Designing a nanobody against a Lokiarchaeota Roadblock/LC7 domain protein

This site on the Roadblock/LC7 domain protein from Candidatus Lokiarchaeota mixes nonpolar side chains with glutamates, a glutamine and backbone groups, spread over a helix, strands and loops. A binder has to cover the greasy parts while replacing the hydrogen bonds that the polar parts would otherwise make with water. All structures and binding effects here are computed predictions, not measurements.

Target sequence: MSSKEELAPKLESIMSEISVCEGLVLAKNNGDVLIGQTLTEMDHNSIAKSVSKMFKTKIDALNKGNLLEMTLGMDEGFLIAVKNNDLMVLGFLGPDGRSSVGLLLRQLKNIMK

Starting nanobody: QVQLQESGGGLVEAGGSLRLSCLGSGLASIFSAVGWFRQAPGKEREFVASIYLPNGRTNYADSVKGRFTISRDNAKNTVYLQMSSLKPEDTAVYYCAGSSFSVPEVWGQGTQVTVSS

Numbering is sequential along each chain and follows no antibody scheme. Each round makes substitutions in the nanobody and is compared with the parent sequence, the best design up to that point.

Round 1. Tyr52 in CDR2 hydrogen-bonds to the side chain and backbone of target Glu12 and lies against Met15, Ser16 and Leu39. What does Tyr52Ser do? Prediction: The modelled interface deteriorates. Serine touches only Leu39, probably being too short to reach the helix. Binder Asn55 picks up contacts with target Met15 and Ser19, but these do not compensate.

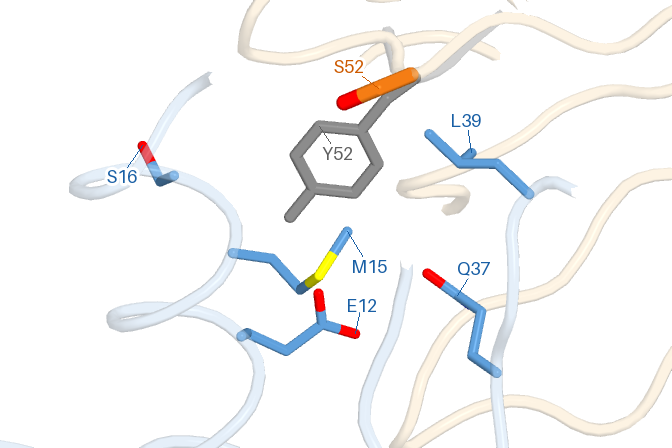
Tyr52Ser near target Glu12, Met15 and Leu39, with the old side chain gray, the new one orange and target residues blue. Throughout, dashed lines are the polar contacts of just the one model drawn; the text counts only contacts that most of the models share.

Round 2. Tyr52 bonds to target Glu12, Arg57 in CDR2 forms a salt bridge with target Glu22, and Phe101 in CDR3 sits among target Ala8, Leu11, Glu12, Met15, Leu24, Ile35 and Gln37. How do Tyr52Phe, Arg57Leu and Phe101Met fare together? Prediction: The modelled interface deteriorates. Phe52 loses the Glu12 bonds, Leu57 cannot form the salt bridge, and Met101 misses Ala8 and Met15. Any of these losses could contribute.

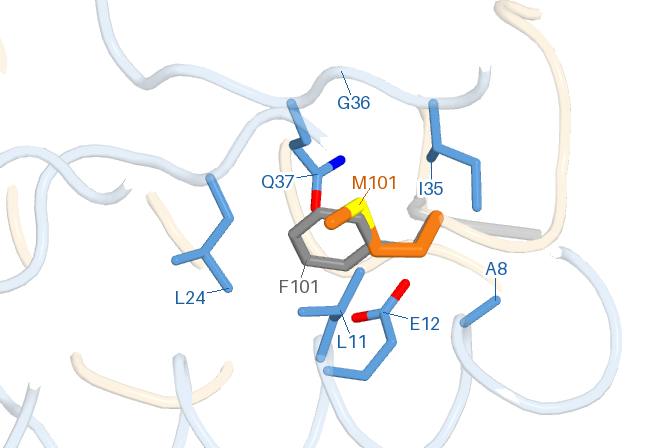
Phe101Met among target Leu11, Leu24 and Ile35.

Round 3. Ser32 in CDR1 hydrogen-bonds to target Glu12 and Gln37. What follows from Ser32His? Prediction: The modelled interface deteriorates sharply, and no reliable binding pose emerges. A ring may be too bulky where a small hydroxyl bridges these polar groups.

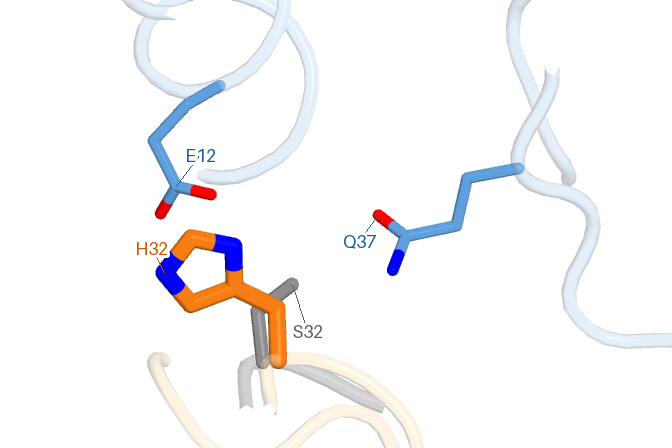
Ser32His beside target Glu12 and Gln37.

Round 4. Asn55 in CDR2 grazes target Met15, Ser16 and Ser19, the backbone of Ser99 in CDR3 bonds to target Gln37, and Phe101 occupies its largely nonpolar pocket. What about Asn55Arg, Ser99Phe and Phe101Leu? Prediction: A large deterioration follows, with the modelled complex left uncertain. The cause cannot be assigned to any one substitution.

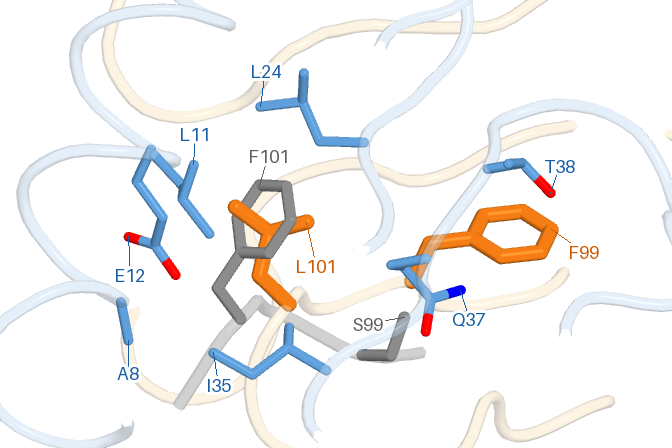
Phe101Leu and Ser99Phe near target Leu24, Ile35 and Gln37.

Round 5. Tyr52 both bonds to target Glu12 and rests on Met15, Ser16 and Leu39. What is the effect of Tyr52Phe alone? Prediction: The modelled interface deteriorates. The ring keeps its packing but loses the Glu12 bonds, suggesting that the hydroxyl matters in its own right. An added bond from binder Ser99 to Gln37 does not offset this.

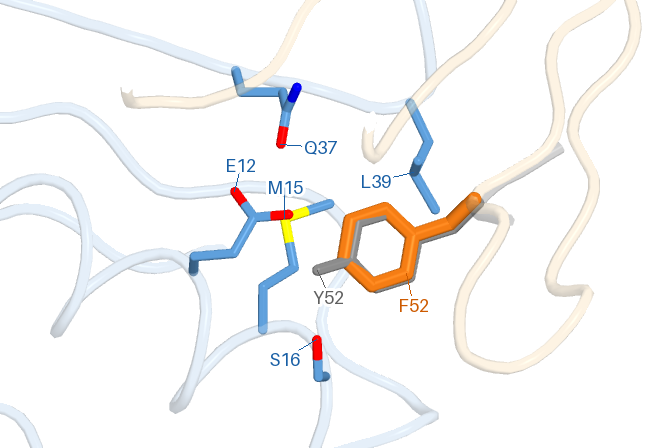
Tyr52Phe beside target Glu12, Met15 and Ser16.

Round 6. Phe101 nestles against target Leu11, Met15, Leu24 and Ile35. How does Phe101Trp compare? Prediction: The deterioration is severe, and the nanobody has no dependable placement in the model. The fused rings of tryptophan may be too wide for the pocket.

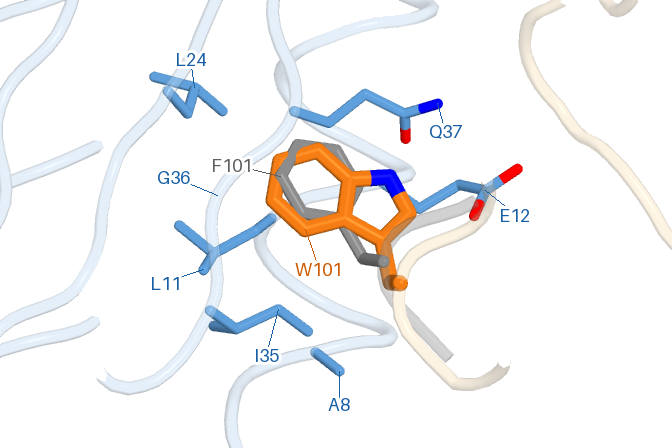
Phe101Trp among target Leu11, Leu24 and Ile35.

Round 7. Tyr52 bonds to target Glu12, Arg57 to Glu22 and the Ser19 backbone, and Ser99 to Gln37. What comes of Tyr52Phe, Arg57Val and Ser99Thr? Prediction: The modelled interface deteriorates greatly, leaving the pose unresolved. Tyr52Phe alone costs less, so the other substitutions probably add to the damage, perhaps by removing the salt bridge.

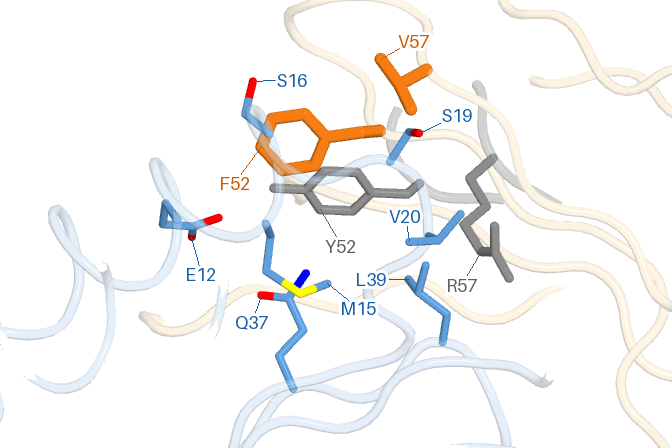
Tyr52Phe and Arg57Val near target Glu12, Ser19 and Val20.

Round 8. Phe101 spans the space between the target's helix and its strand residues Leu24 and Ile35. What does Phe101Ala do? Prediction: The modelled interface deteriorates sharply, without a credible pose. A methyl group would presumably leave most of the pocket empty.

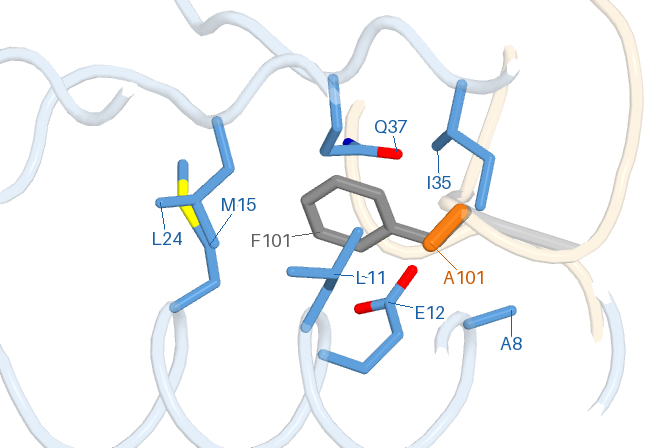
Phe101Ala among target Leu11, Met15 and Leu24.

Round 9. Ala33 in CDR1 only brushes target Gln37 and Leu39. How does Ala33Arg fare? Prediction: The modelled interface improves, and this design becomes the parent sequence. Arg33 lies against Leu39 and hydrogen-bonds to the backbone of target Thr38, so its length likely reaches surface that alanine leaves unused. Gln37 gains a bond from binder Ser99 and loses one from Ser32.

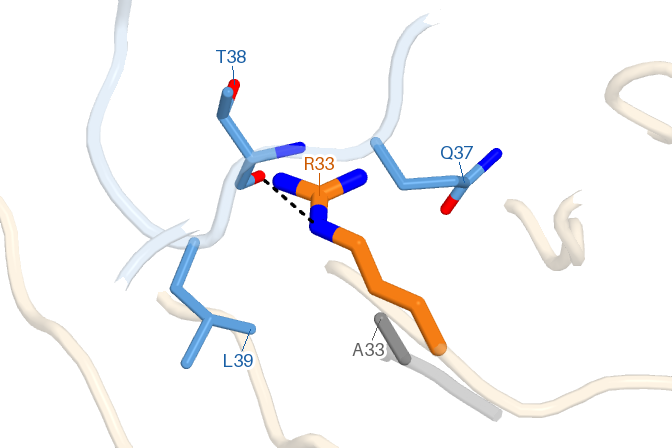
Ala33Arg beside target Gln37, Thr38 and Leu39.

Round 10. Asn59 in CDR2 rests on target Leu39 and Thr40, Ser99 bonds to Gln37, and Phe101 fills its pocket, with its backbone bonded to Glu12. What results from Asn59Met, Ser99Asn and Phe101Tyr? Prediction: The modelled interface improves greatly, and all three substitutions join Arg33 in the parent sequence. Met59 and Asn99 keep their predecessors' partners. Tyr101 retains the packing and adds hydrogen bonds to Gln37 and to the backbones of Leu24 and Gln37. Binder Ser32 regains its Gln37 bond, and framework Phe47 extends onto Leu39 and Thr40. Satisfying polar groups within the pocket is a plausible explanation, although no substitution is tested alone.

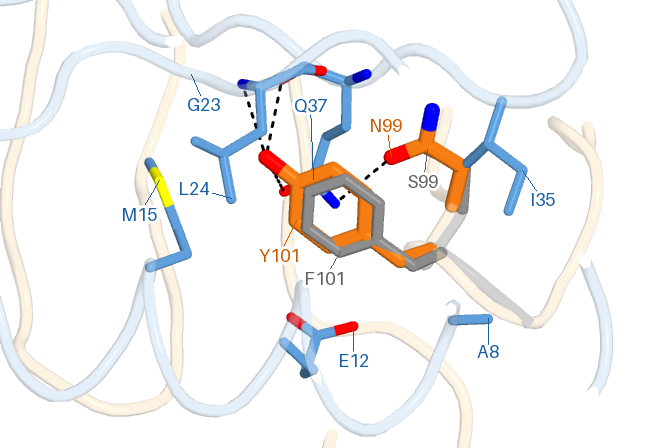
Phe101Tyr and Ser99Asn near target Leu24, Ile35 and Gln37.

Round 11. Ser102 in CDR3 makes only glancing contact with target Ala8, Pro9 and Glu12. What does Ser102Ile bring? Prediction: The modelled interface deteriorates. Ile102 meets Ala8, while target Glu41 gains a salt bridge with binder Arg45 and loses contact with Phe47. These changes do not clearly explain the result.

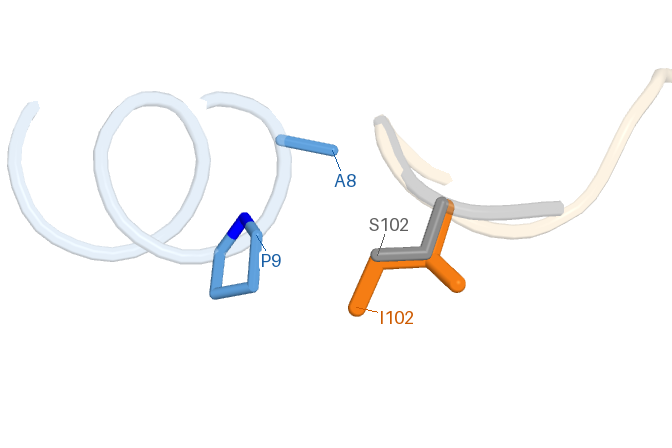
Ser102Ile beside target Ala8 and Pro9.

Round 12. Tyr101 packs into the pocket and bonds to target Leu24 and Gln37. What happens with Tyr101Leu? Prediction: The modelled interface deteriorates markedly. Leucine still touches Leu11 and Ile35 but loses Met15, Leu24 and the bonds to the strands. It seems too short for the pocket, and it has no hydroxyl.

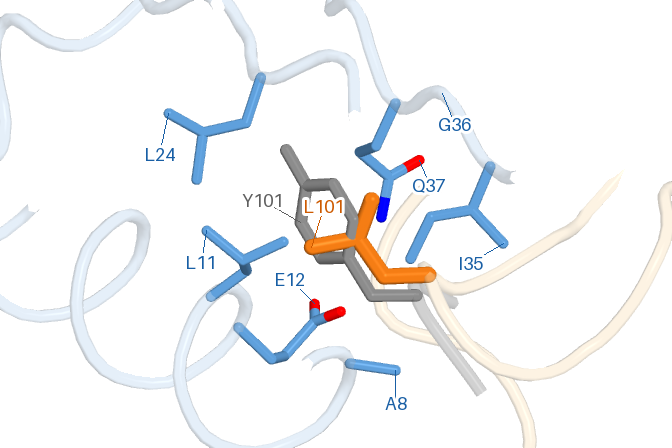
Tyr101Leu among target Leu11, Leu24 and Ile35.

Round 13. Asn99 bonds to target Gln37, neighboring Ser100 skims Glu12 and Gln37, and Tyr101 occupies the pocket. How do Asn99Ile, Ser100Asp and Tyr101Ser fare? Prediction: A steep deterioration leaves the modelled pose in doubt. Losing the ring, removing a polar side chain and placing an acid near Glu12 are all possible causes.

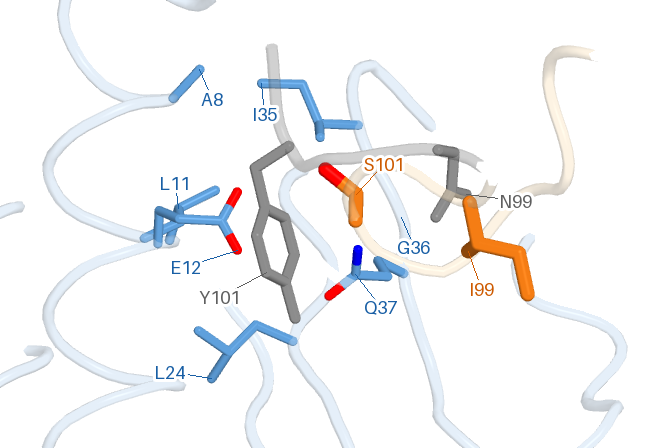
Tyr101Ser and Asn99Ile, laid onto the parent's pose, near target Leu24, Ile35 and Gln37.

Round 14. Tyr52 bonds to target Glu12, Asn99 bonds to Gln37, and Ser102 lies at the edge of the helix. What about Tyr52Glu, Asn99Asp and Ser102Met? Prediction: The modelled interface deteriorates severely, and no convincing complex forms. The acidic site may repel the new carboxylates, though the individual effects cannot be separated.

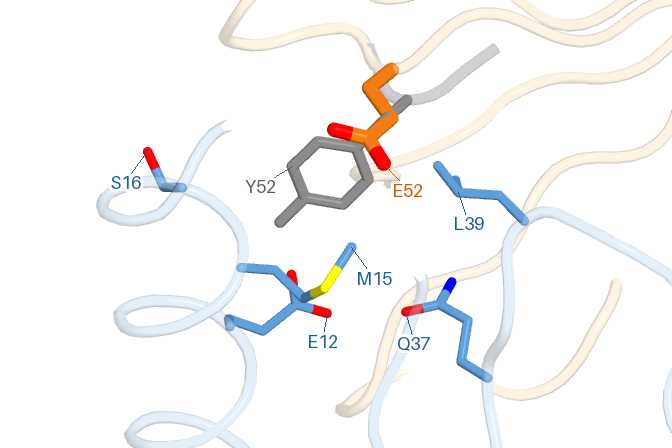
Tyr52Glu beside target Glu12, Met15 and Gln37.

Round 15. Tyr52 hydrogen-bonds to target Glu12 and covers Met15 and Ser16. What is the effect of Tyr52Arg? Prediction: The modelled interface deteriorates sharply. Arg52 forms a salt bridge with Glu12 and bonds to Gln37, but binder Tyr101 loses a bond to each of them. Arginine may disturb a shared network, outweighing the benefit of its charge.

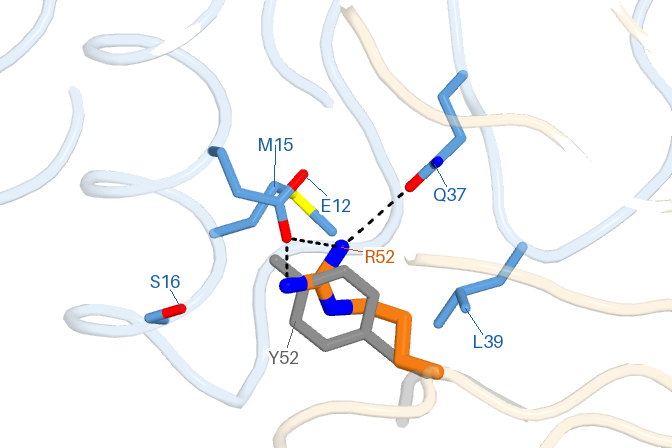
Tyr52Arg beside target Glu12, Met15 and Gln37.

Round 16. The Tyr101 ring is flanked by target Leu11, Met15, Leu24 and Ile35. What does Tyr101Lys do? Prediction: The deterioration is large, and the model offers no trustworthy pose. Burying a charge among nonpolar side chains is probably costly, as is losing the ring.

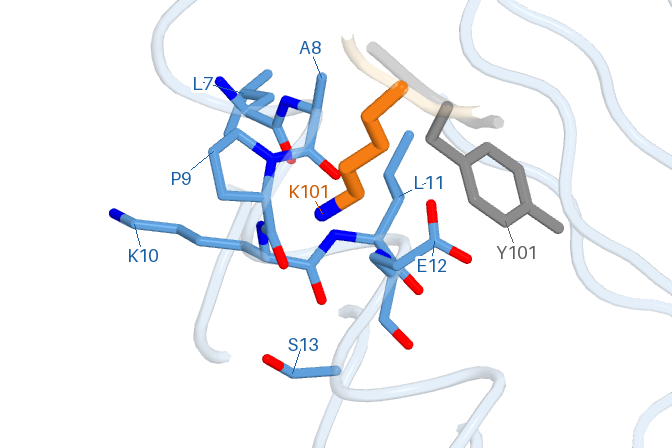
Tyr101Lys, laid onto the parent's pose, near target Ala8, Leu11 and Glu12.

Round 17. Tyr101 reaches target Met15 and Leu24 and bonds to Gln37. How does Tyr101Ile compare? Prediction: The modelled interface deteriorates greatly. Like leucine, isoleucine misses Met15 and Leu24 and makes no bonds to the strands. Hydrophobic character alone appears insufficient here.

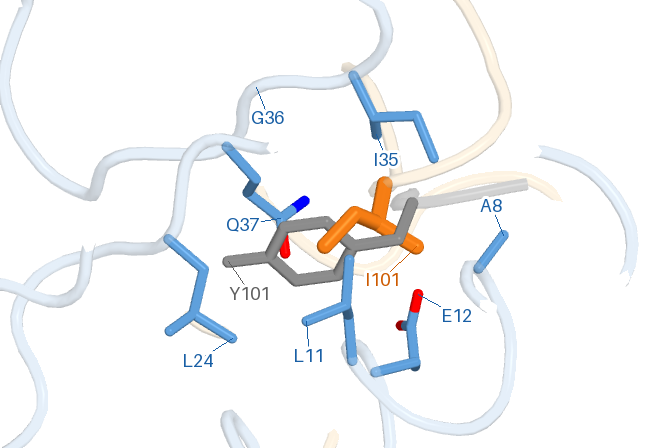
Tyr101Ile among target Leu11, Leu24 and Ile35.

Round 18. Tyr52 bonds to target Glu12, Ser100 lightly touches Glu12 and Gln37, and Tyr101 bonds to Leu24 and Gln37. What follows from Tyr52Lys, Ser100His and Tyr101Met? Prediction: The modelled interface deteriorates heavily. Lys52 bonds to the target backbone at Met15, Ile18, Ser19 and Cys21, His100 contacts Glu12 and Gln37, and binder Arg33 pairs with Glu12. Met101 keeps most pocket contacts, but the bonds of both tyrosine side chains are gone, which may outweigh these gains.

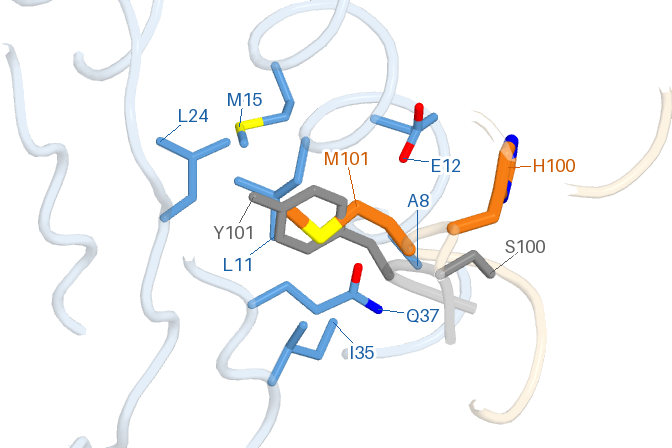
Tyr101Met and Ser100His near target Glu12, Leu24 and Gln37.

Round 19. Ser50 in CDR2 hydrogen-bonds to the backbone of target Leu39. What comes of Ser50Trp? Prediction: The modelled interface deteriorates sharply. Trp50 also bonds to that backbone and packs against Leu39, but binder Phe47 loses Leu39 and Thr40, and Ser32 loses its Gln37 bond. The added bulk likely displaces neighboring contacts.

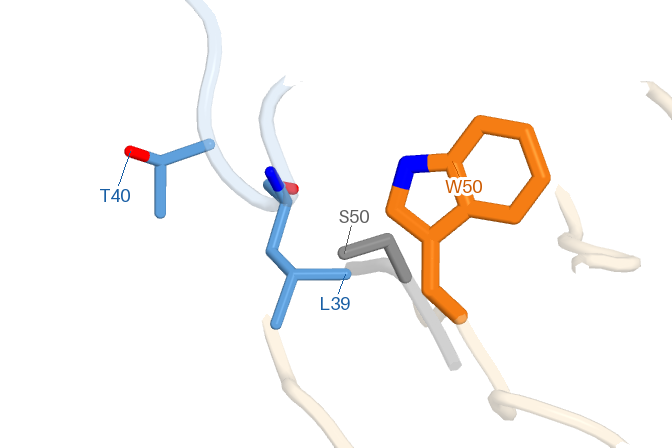
Ser50Trp beside target Leu39 and Thr40.

The best design overall comes from round 10 and carries Ala33Arg, Asn59Met, Ser99Asn and Phe101Tyr. Its interface is predicted with confidence and is greatly improved over the start.

Final nanobody: QVQLQESGGGLVEAGGSLRLSCLGSGLASIFSRVGWFRQAPGKEREFVASIYLPNGRTMYADSVKGRFTISRDNAKNTVYLQMSSLKPEDTAVYYCAGNSYSVPEVWGQGTQVTVSS

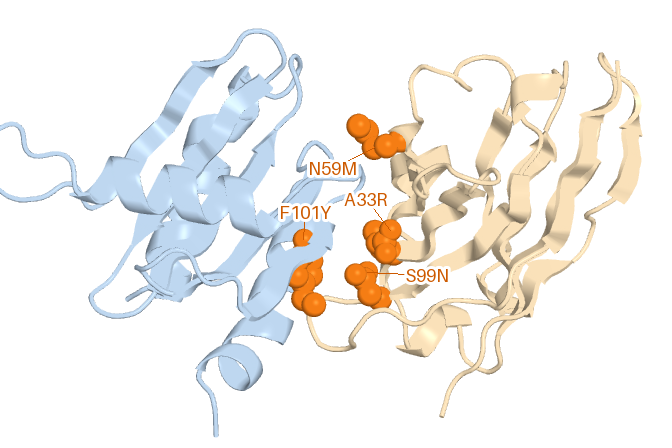
The final complex, with the target pale blue, the binder pale orange and side chains that differ from the start as orange spheres.

The predictions favor a single aromatic ring at binder position 101, filling the pocket lined by target Leu11, Met15, Leu24 and Ile35. Tyrosine, present in the best design, also bonds to the strand backbone. They favor another tyrosine at 52, whose ring covers Met15 while its hydroxyl engages Glu12, and compact polar residues, Ser32 and Asn99, around Gln37.

Around target Leu39, the favored arrangement is a small serine at binder position 50 bonding to the backbone, with Arg33, Phe47 and Met59 supplying packing. Arg57 pairs with target Glu22, although it is never tested alone.

The predictions argue against added bulk at 32 and 50, isoleucine at 102, replacing Tyr52, and tryptophan, aliphatic or charged residues at 101. New contacts tend not to help when they come at the expense of the hydrogen bonds around target Glu12 and Gln37.